User: The target is a bacterial MmcQ/YjbR family DNA-binding protein.

Target sequence: MARAGRCRCRPGRVQAGCRVSARGSPPLDRALVNLSTARRLALSLPDVTEEDHHGRPSFRVRGRIFATVPDQEHLNIFIEPMDVDGVVRLDPDVFAPVMWGQEVKGVRVHLPRASSVMVRDLLTAAWRRKAPKRGR

Starting minibinder sequence: NVFDKITKFNKDLIADPSLTVLEMLDKLDYDTDDIIEDYAENEEQKQIVLKMQKDVLKYIKSLQ

Structure prediction before any mutation:
């Protein structure tokens, strides 16, 4: 039995209906962020709208994109490229680089494993990059 | 000038074999905003660049 799968079952937990834990599912606090929560966090920032971006949701500040939703479990957040490696190293199971070709543009966040604090901080950083620079 | 920058960007974007169509769409939107912010001197230049972006977008969508 391998509940030993404590190490090896990590990949298996992506299976729908991880049966071993169906009733003993981790408390809801392990699923700290879902797409609805991420949406709420993004929309709480000033001047943010949610707009369709070629069939996927995007979040924009005064029309300028700073995050997109590639699927129900992930959020692409376009932070400063030089900060991406540091964020990924904090938790490579949660954060991966967003690459367009060989160009790093931000982090992809696996929402079910992310903390709402971290998602909020990343969204705020990306929003700040796109908020009006002329206000300086 | 902004027109030299955006013309080179648009050409490099559609010719890059490493980009998926979805990546092209994301990069077009995101990087065009940065080029406008960095190089457009007035609203007229911005609107011309946005019109060029619409033409490139139409082309990229035709690749799907």
């Amino acid at each position: 039995m391998a509940r030993a799968g404590r190490c090896r079952c990590r990949p298996g937990r992506v299976q729908a209906g991880c049966r071993v834990s169906a009733r003993g599912s981790p408390p809801l606090d392990r699923a700290l962020v879902n797409l609805s929560t991420a949406r709420r966090l993004a929309l709480s920032l000033p001047d943010v709208t949610e707009e369709d971006h070629h069939g996927r949701p995007s979040f924009r500040v005064r029309g300028r994109i700073f995050a997109t939703v590639p699927d129900q479990e992930h959020l692409n957040i376009f932070i400063e490229p030089m900060d991406v490696d540091g964020v990924v190293r904090l938790d490579p199971d949660v954060f991966a680089p967003v690459m367009w070709g060989q160009e790093v543009k931000g982090v992809r966040v696996h929402l079910p494993r992310a903390s709402s604090v971290m998602v909020r901080d990343l969204l705020t950083a990306a929003w700040r990059r796109k908020a009006p620079k002329r206000g300086r | 000038n902004v027109f030299d920058k955006i013309t080179k960007f648009n050409k490099d974007l559609i010719a890059d074999p490493s980009l998926t169509v979805l990546e092209m769409l994301d990069k077009l939107d995101y990087d065009t905003d940065d080029i406008i912010e960095d190089y457009a001197e007035n609203e007229e230049q911005k609107q011309i660049v946005l019109k060029m972006q619409k033409d490139v977008l139409k082309y990229i969508k035709s690749l799907q």

Model: All structures and effects on binding described here are computed predictions, not laboratory measurements.

User: The binder's Asp31 forms a salt bridge with target Lys105 but lies near the like-charged Glu103. With D31E, would the binder be predicted to hold on more firmly?

Model: Yes, much more firmly, and this variant becomes the template for further swaps. Glu31 has the same neighbours, so its own contacts don't explain the gain. Its extra reach may let the helix settle differently: binder Asp29 gains a hydrogen bond to target His54, and binder Tyr30 switches its hydrogen bond from Arg129 to Lys130, although binder Glu37 loses its salt bridge to Arg64.

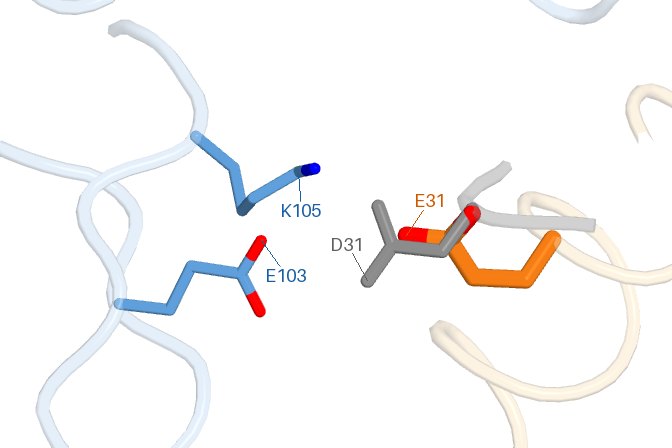
D31E beside target Glu103 and Lys105, with the old side chain gray, the new one orange and target residues blue. The close-ups each come from a single predicted structure, whose polar contacts are dashed; the description keeps to bonds found in a majority of the models.

User: Binder Asp26 hydrogen-bonds to target His53, pairs with Arg56 and rests on Trp100. Binder Tyr30 lies against Ile65, Phe78, Trp100, Lys105 and Lys130, hydrogen-bonding to the last. Is the variant with D26E and Y30F predicted to bind more strongly?

Model: No, it appears to bind far more weakly, with no reliable placement on the target. A longer acid may fit poorly, or tyrosine's hydroxyl may be missed.

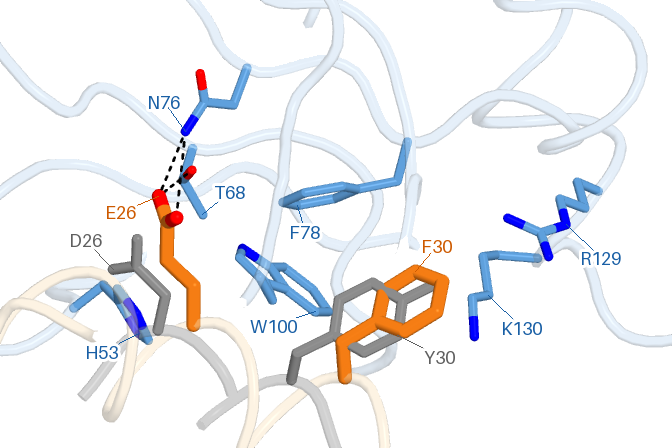
D26E and Y30F with target residues including His53, Phe78, Trp100 and Lys130.

User: Binder Asp29 hydrogen-bonds to target His53 and His54, and binder Asp38 pairs with Arg64. What is the expected effect of D29Q with D38K?

Model: They are expected to diminish binding greatly. Gln29 touches target His53 and Ile65 without those hydrogen bonds, and Lys38 makes no lasting contact. Other pairings shift, with binder Glu37 replacing Asp34 at Arg64. Removing acids and adding a positive charge probably suits this basic surface poorly.

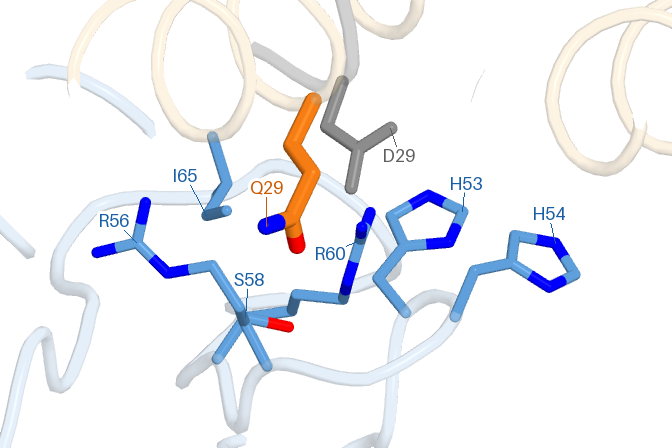
D29Q with target residues including His53, His54, Arg60 and Ile65.

User: Binder Asp34 forms salt bridges with target Arg64 and Lys130, while Leu57, on the binder's third helix, rests against His54. Relative to the template, is the variant with D34E and L57Q modelled as tighter or looser?

Model: Much looser in the model. Glu34 keeps Lys130 but loses Arg64, and Gln57 still touches His54. Binder Asp33 and Glu37 also slip off target Ile65 and Gly63. Aspartate's length may suit bridging the basic residues, though the more polar Gln57 could also be responsible.

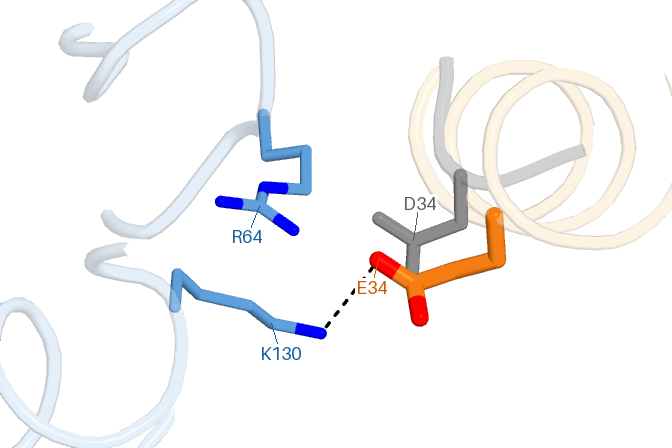
D34E with target Arg64 and Lys130.

User: Binder Asp33 pairs with target Arg60 and touches Ile65, a helical turn from Asp29 and its histidine partners. How would you describe the impact of D29R with D33N?

Model: Strongly negative, the prediction suggests, and no dependable complex emerges. The swaps remove acids and put a positive charge near target Arg60, so repulsion is plausible.

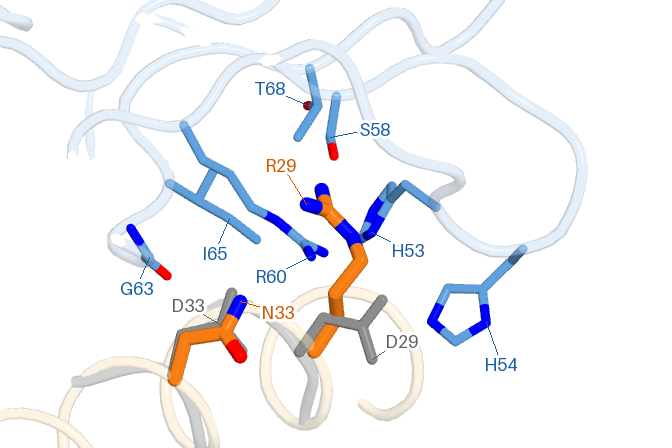
D29R and D33N laid onto the earlier design's pose, with target residues including His53, His54 and Arg60.

User: Binder Lys27 lies on target Trp100 and pairs with Glu103, and binder Asp38 pairs with Arg64. Would K27R with D38G give a firmer predicted hold?

Model: No, a far weaker one is predicted, and the binder's position is uncertain. Arginine keeps the charge but has a bulkier tip, while glycine gives up the salt bridge and tends to destabilize helices. Either could account for it.

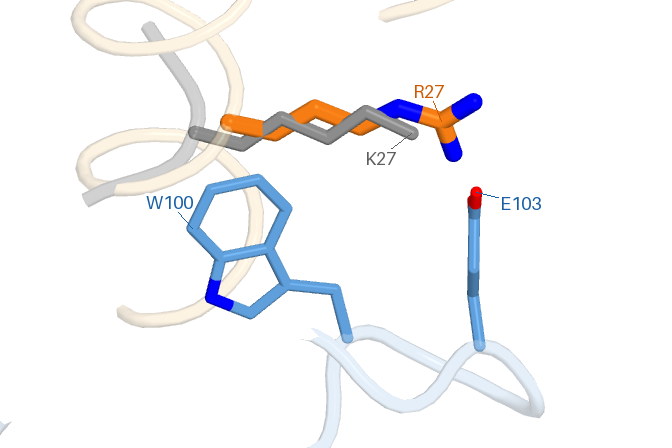
K27R with target Trp100 and Glu103.

User: Leu19, in a binder loop, also rests on target Trp100, as Lys27 does. Is the variant with L19I and K27R predicted to bind more strongly?

Model: No, it appears much weaker and finds no convincing docking position. Both swaps reshape side chains around the tryptophan, which may demand a close fit. The recurrence of K27R casts suspicion on arginine without isolating it.

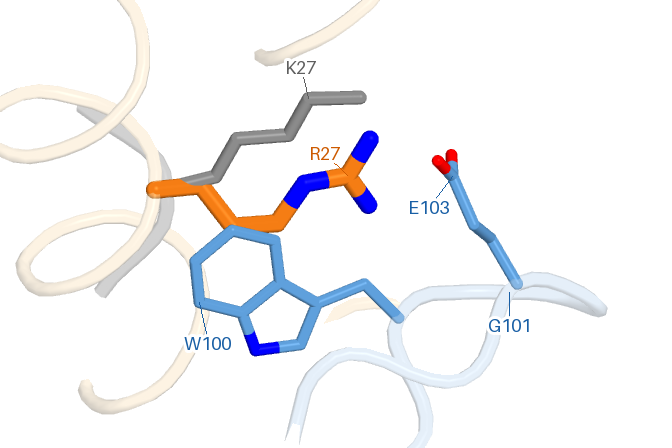
K27R with target Trp100, Gly101 and Glu103.

User: What is the expected effect of D26E with K27Q, changing the binder's partners for target His53 and Glu103, which both touch Trp100?

Model: They are expected to diminish binding sharply, leaving no trustworthy model of the complex. Glutamine cannot form lysine's salt bridge, and glutamate may overshoot the histidine, but their effects can't be separated.

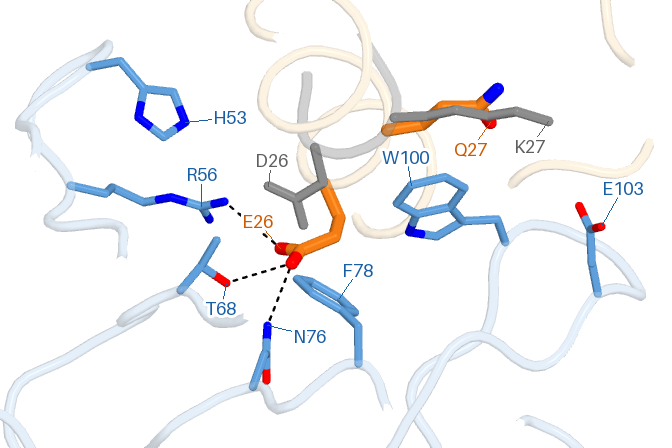
D26E and K27Q with target residues including His53, Trp100 and Glu103.

User: Binder Leu25 only grazes target His53 and His54, and binder Gln53 has no lasting target contact. Is the variant with L25M and Q53H modelled as tighter or looser than the template?

Model: Tighter in the model, so both swaps join the template. Met25 settles against target His54, while the binder's new His53 just brushes the target's His53. Flexible methionine may fit the histidine ring better, though neither swap can be credited alone.

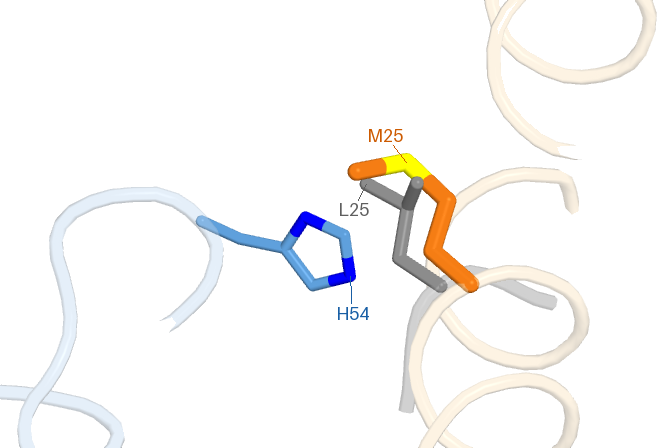
L25M with target His54.

User: Binder Tyr39 makes no sustained contact with the target. How would you describe the impact of Y39F?

Model: Negligible, according to the prediction, so Tyr39 stays. Phe39 doesn't engage the target either, which probably explains why the hydroxyl matters little.

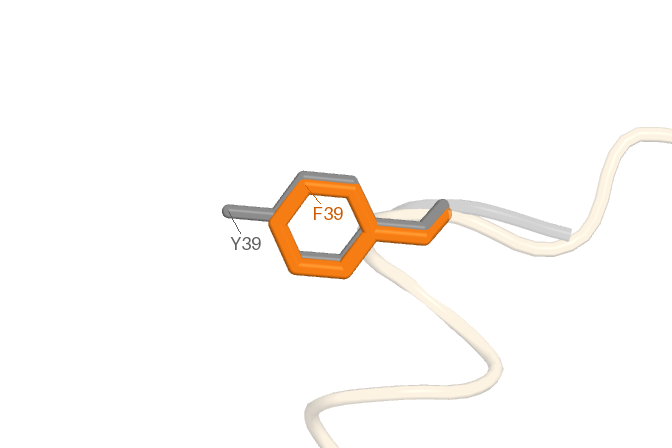
Y39F, with no target residue close enough to be drawn.

User: Ser18, in the binder's loop, lightly brushes target Gly101 and Gln102. With S18R, would the binder be expected to hold on more firmly?

Model: No, the predicted hold is about as firm as before, and the template keeps serine. Arg18 only skims the same residues, apparently finding no partner for its charge.

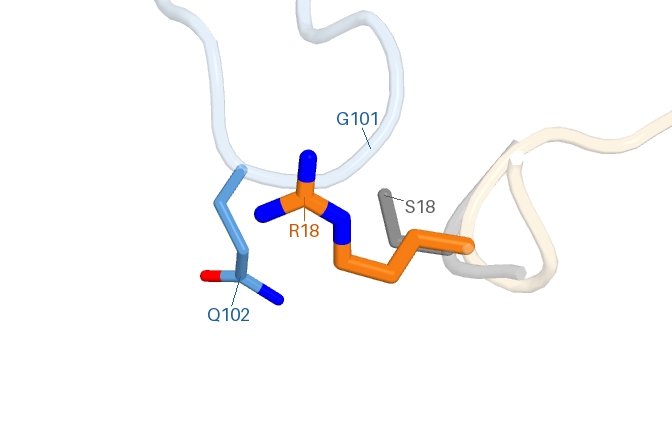
S18R with target Gly101 and Gln102.

User: Binder Asp33 has its salt bridge to target Arg60 and its contact with Ile65. Is the D33E variant predicted to bind more strongly?

Model: Yes, it appears to bind more strongly, and it becomes the template. Glu33 keeps the salt bridge and now lies against target Gly63 instead of Ile65. The longer side chain may meet the arginine at a more comfortable angle.

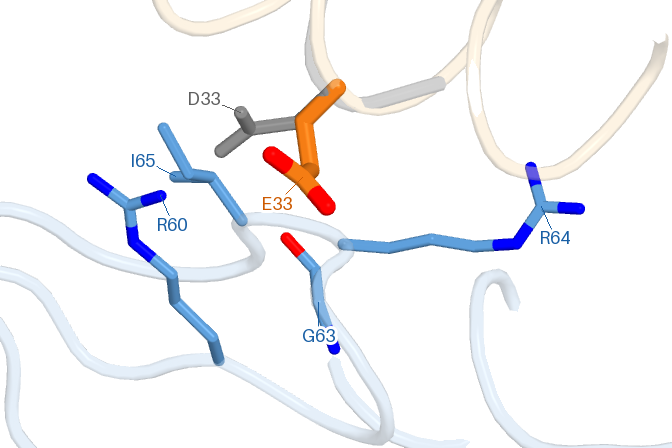
D33E with target Arg60, Gly63, Arg64 and Ile65.

User: Binder Leu19 sits on target Trp100, and binder Asp29 hydrogen-bonds to His53 and His54. What is the expected effect of L19M with D29R?

Model: They are expected to diminish binding severely, with no credible bound arrangement. Arginine at 29 again accompanies a large loss, perhaps because it cannot accept hydrogen bonds as aspartate does. Met19 may contribute too.

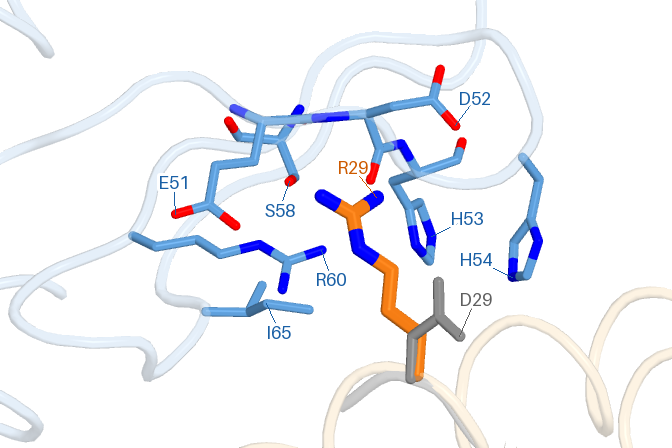
D29R laid onto the earlier design's pose, with target residues including His53, His54 and Arg60.

User: Binder Met25 lies against target His54, with a backbone hydrogen bond to it. Is the M25N variant modelled as tighter or looser than the template?

Model: Looser in the model, so methionine stays. Asn25 keeps both the contact and the hydrogen bond, leaving no obvious explanation. A short polar side chain may simply cover the ring less well.

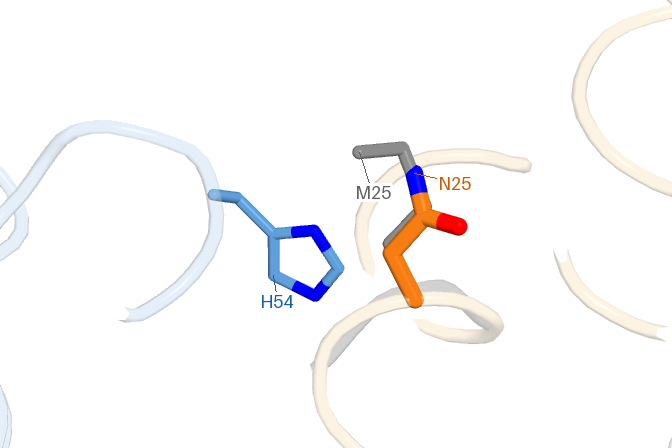
M25N with target His54.

User: Binder Asp26 hydrogen-bonds to target His53 and touches Trp100. How would you describe the impact of D26H?

Model: The predicted impact is strongly negative. His26 touches the same residues but loses the hydrogen bond. Together with the glutamate variants, this suggests that the site favors a short acid.

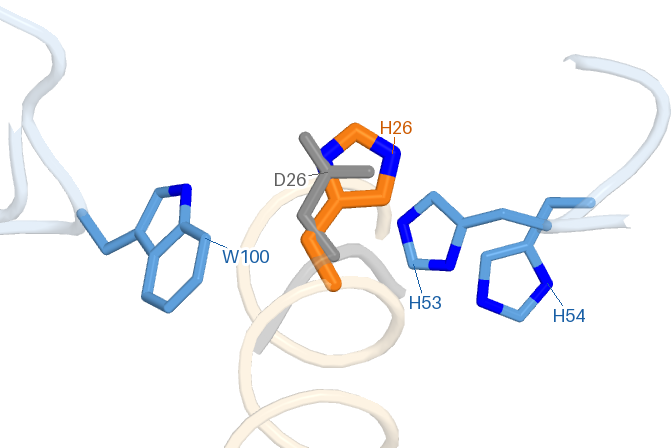
D26H with target His53, His54 and Trp100.

User: Would D29L, replacing the binder aspartate that hydrogen-bonds to target His53 and His54, give a firmer predicted hold?

Model: No, the predicted hold is far weaker. Leu29 touches target His53 and Ile65, but its side chain cannot hydrogen-bond. Binder Met25 also loses His54, and Asp26 its hydrogen bond to His53, despite new contacts from binder Glu33 to Arg60 and Lys61 to His54. Asp29 seems to organize this patch, which fits the losses with glutamine and arginine.

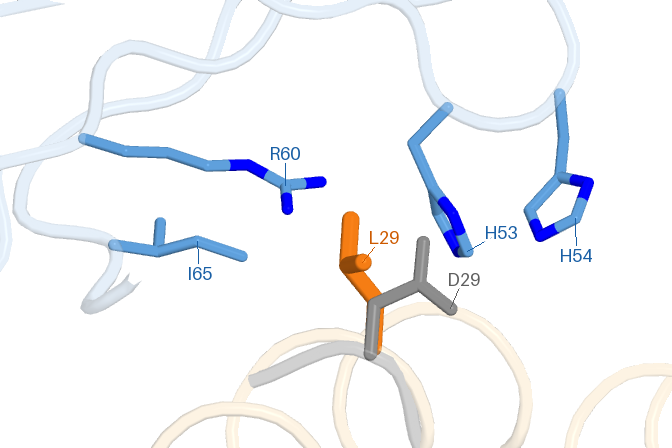
D29L with target His53, His54, Arg60 and Ile65.

User: Binder Glu37 rests against target Arg64. Is the E37L variant predicted to bind more strongly?

Model: No, it appears far weaker. Leu37 still touches Arg64 and adds Gly63, so contacts alone don't explain the drop. Glutamate's charge may help near this arginine even without a salt bridge.

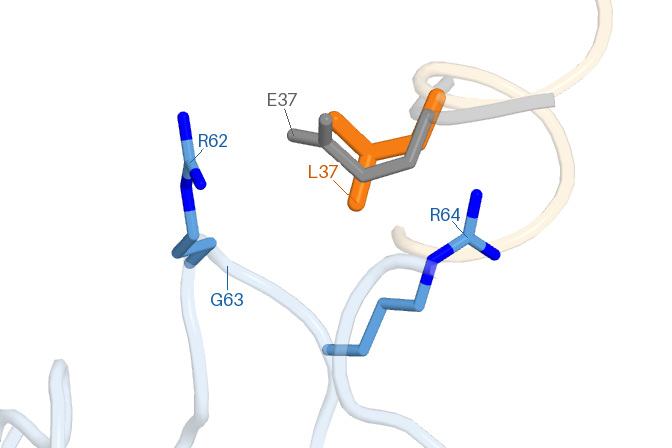
E37L with target Arg62, Gly63 and Arg64.

User: Which design comes out best, and what does this target want from a binder?

Model: The best carries L25M, D31E, D33E and Q53H. Its interface is modelled with confidence, and it is predicted to bind far better than the starting design.

Final sequence: NVFDKITKFNKDLIADPSLTVLEMMDKLDYETEDIIEDYAENEEQKQIVLKMHKDVLKYIKSLQ

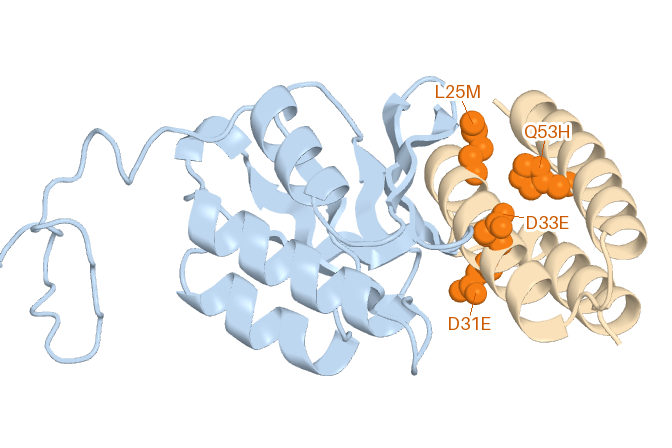
The whole final complex, with the target pale blue, the binder pale orange and side chains that differ from the start as orange spheres.

The predictions favor an acidic face on the binder's second helix, with each side chain's length matched to its site. Short aspartates suit binder position 26, against target His53, and 29, against His53 and His54. Longer glutamates suit 31 and 33, opposite Lys105 and Arg60. Target Arg64 appears to want acids nearby: Glu37 and, on evidence from paired swaps only, Asp38 and Asp34, which also reaches Lys130.

Around target Trp100, the predictions favor keeping binder Leu19, Lys27 and Tyr30, though none is varied alone; Glu23 also contacts it but is untested. Beside target His54, they favor methionine at binder position 25, with Leu57 retained. Binder positions 18 and 39 seem tolerant of the swaps tried.

The predictions argue against replacing the interface acids with neutral or positive residues, and against assuming that a similar side chain is a safe substitute. Above all, they favor preserving the hydrogen bonds to the target's histidines, for which extra nonpolar contact does not appear to compensate.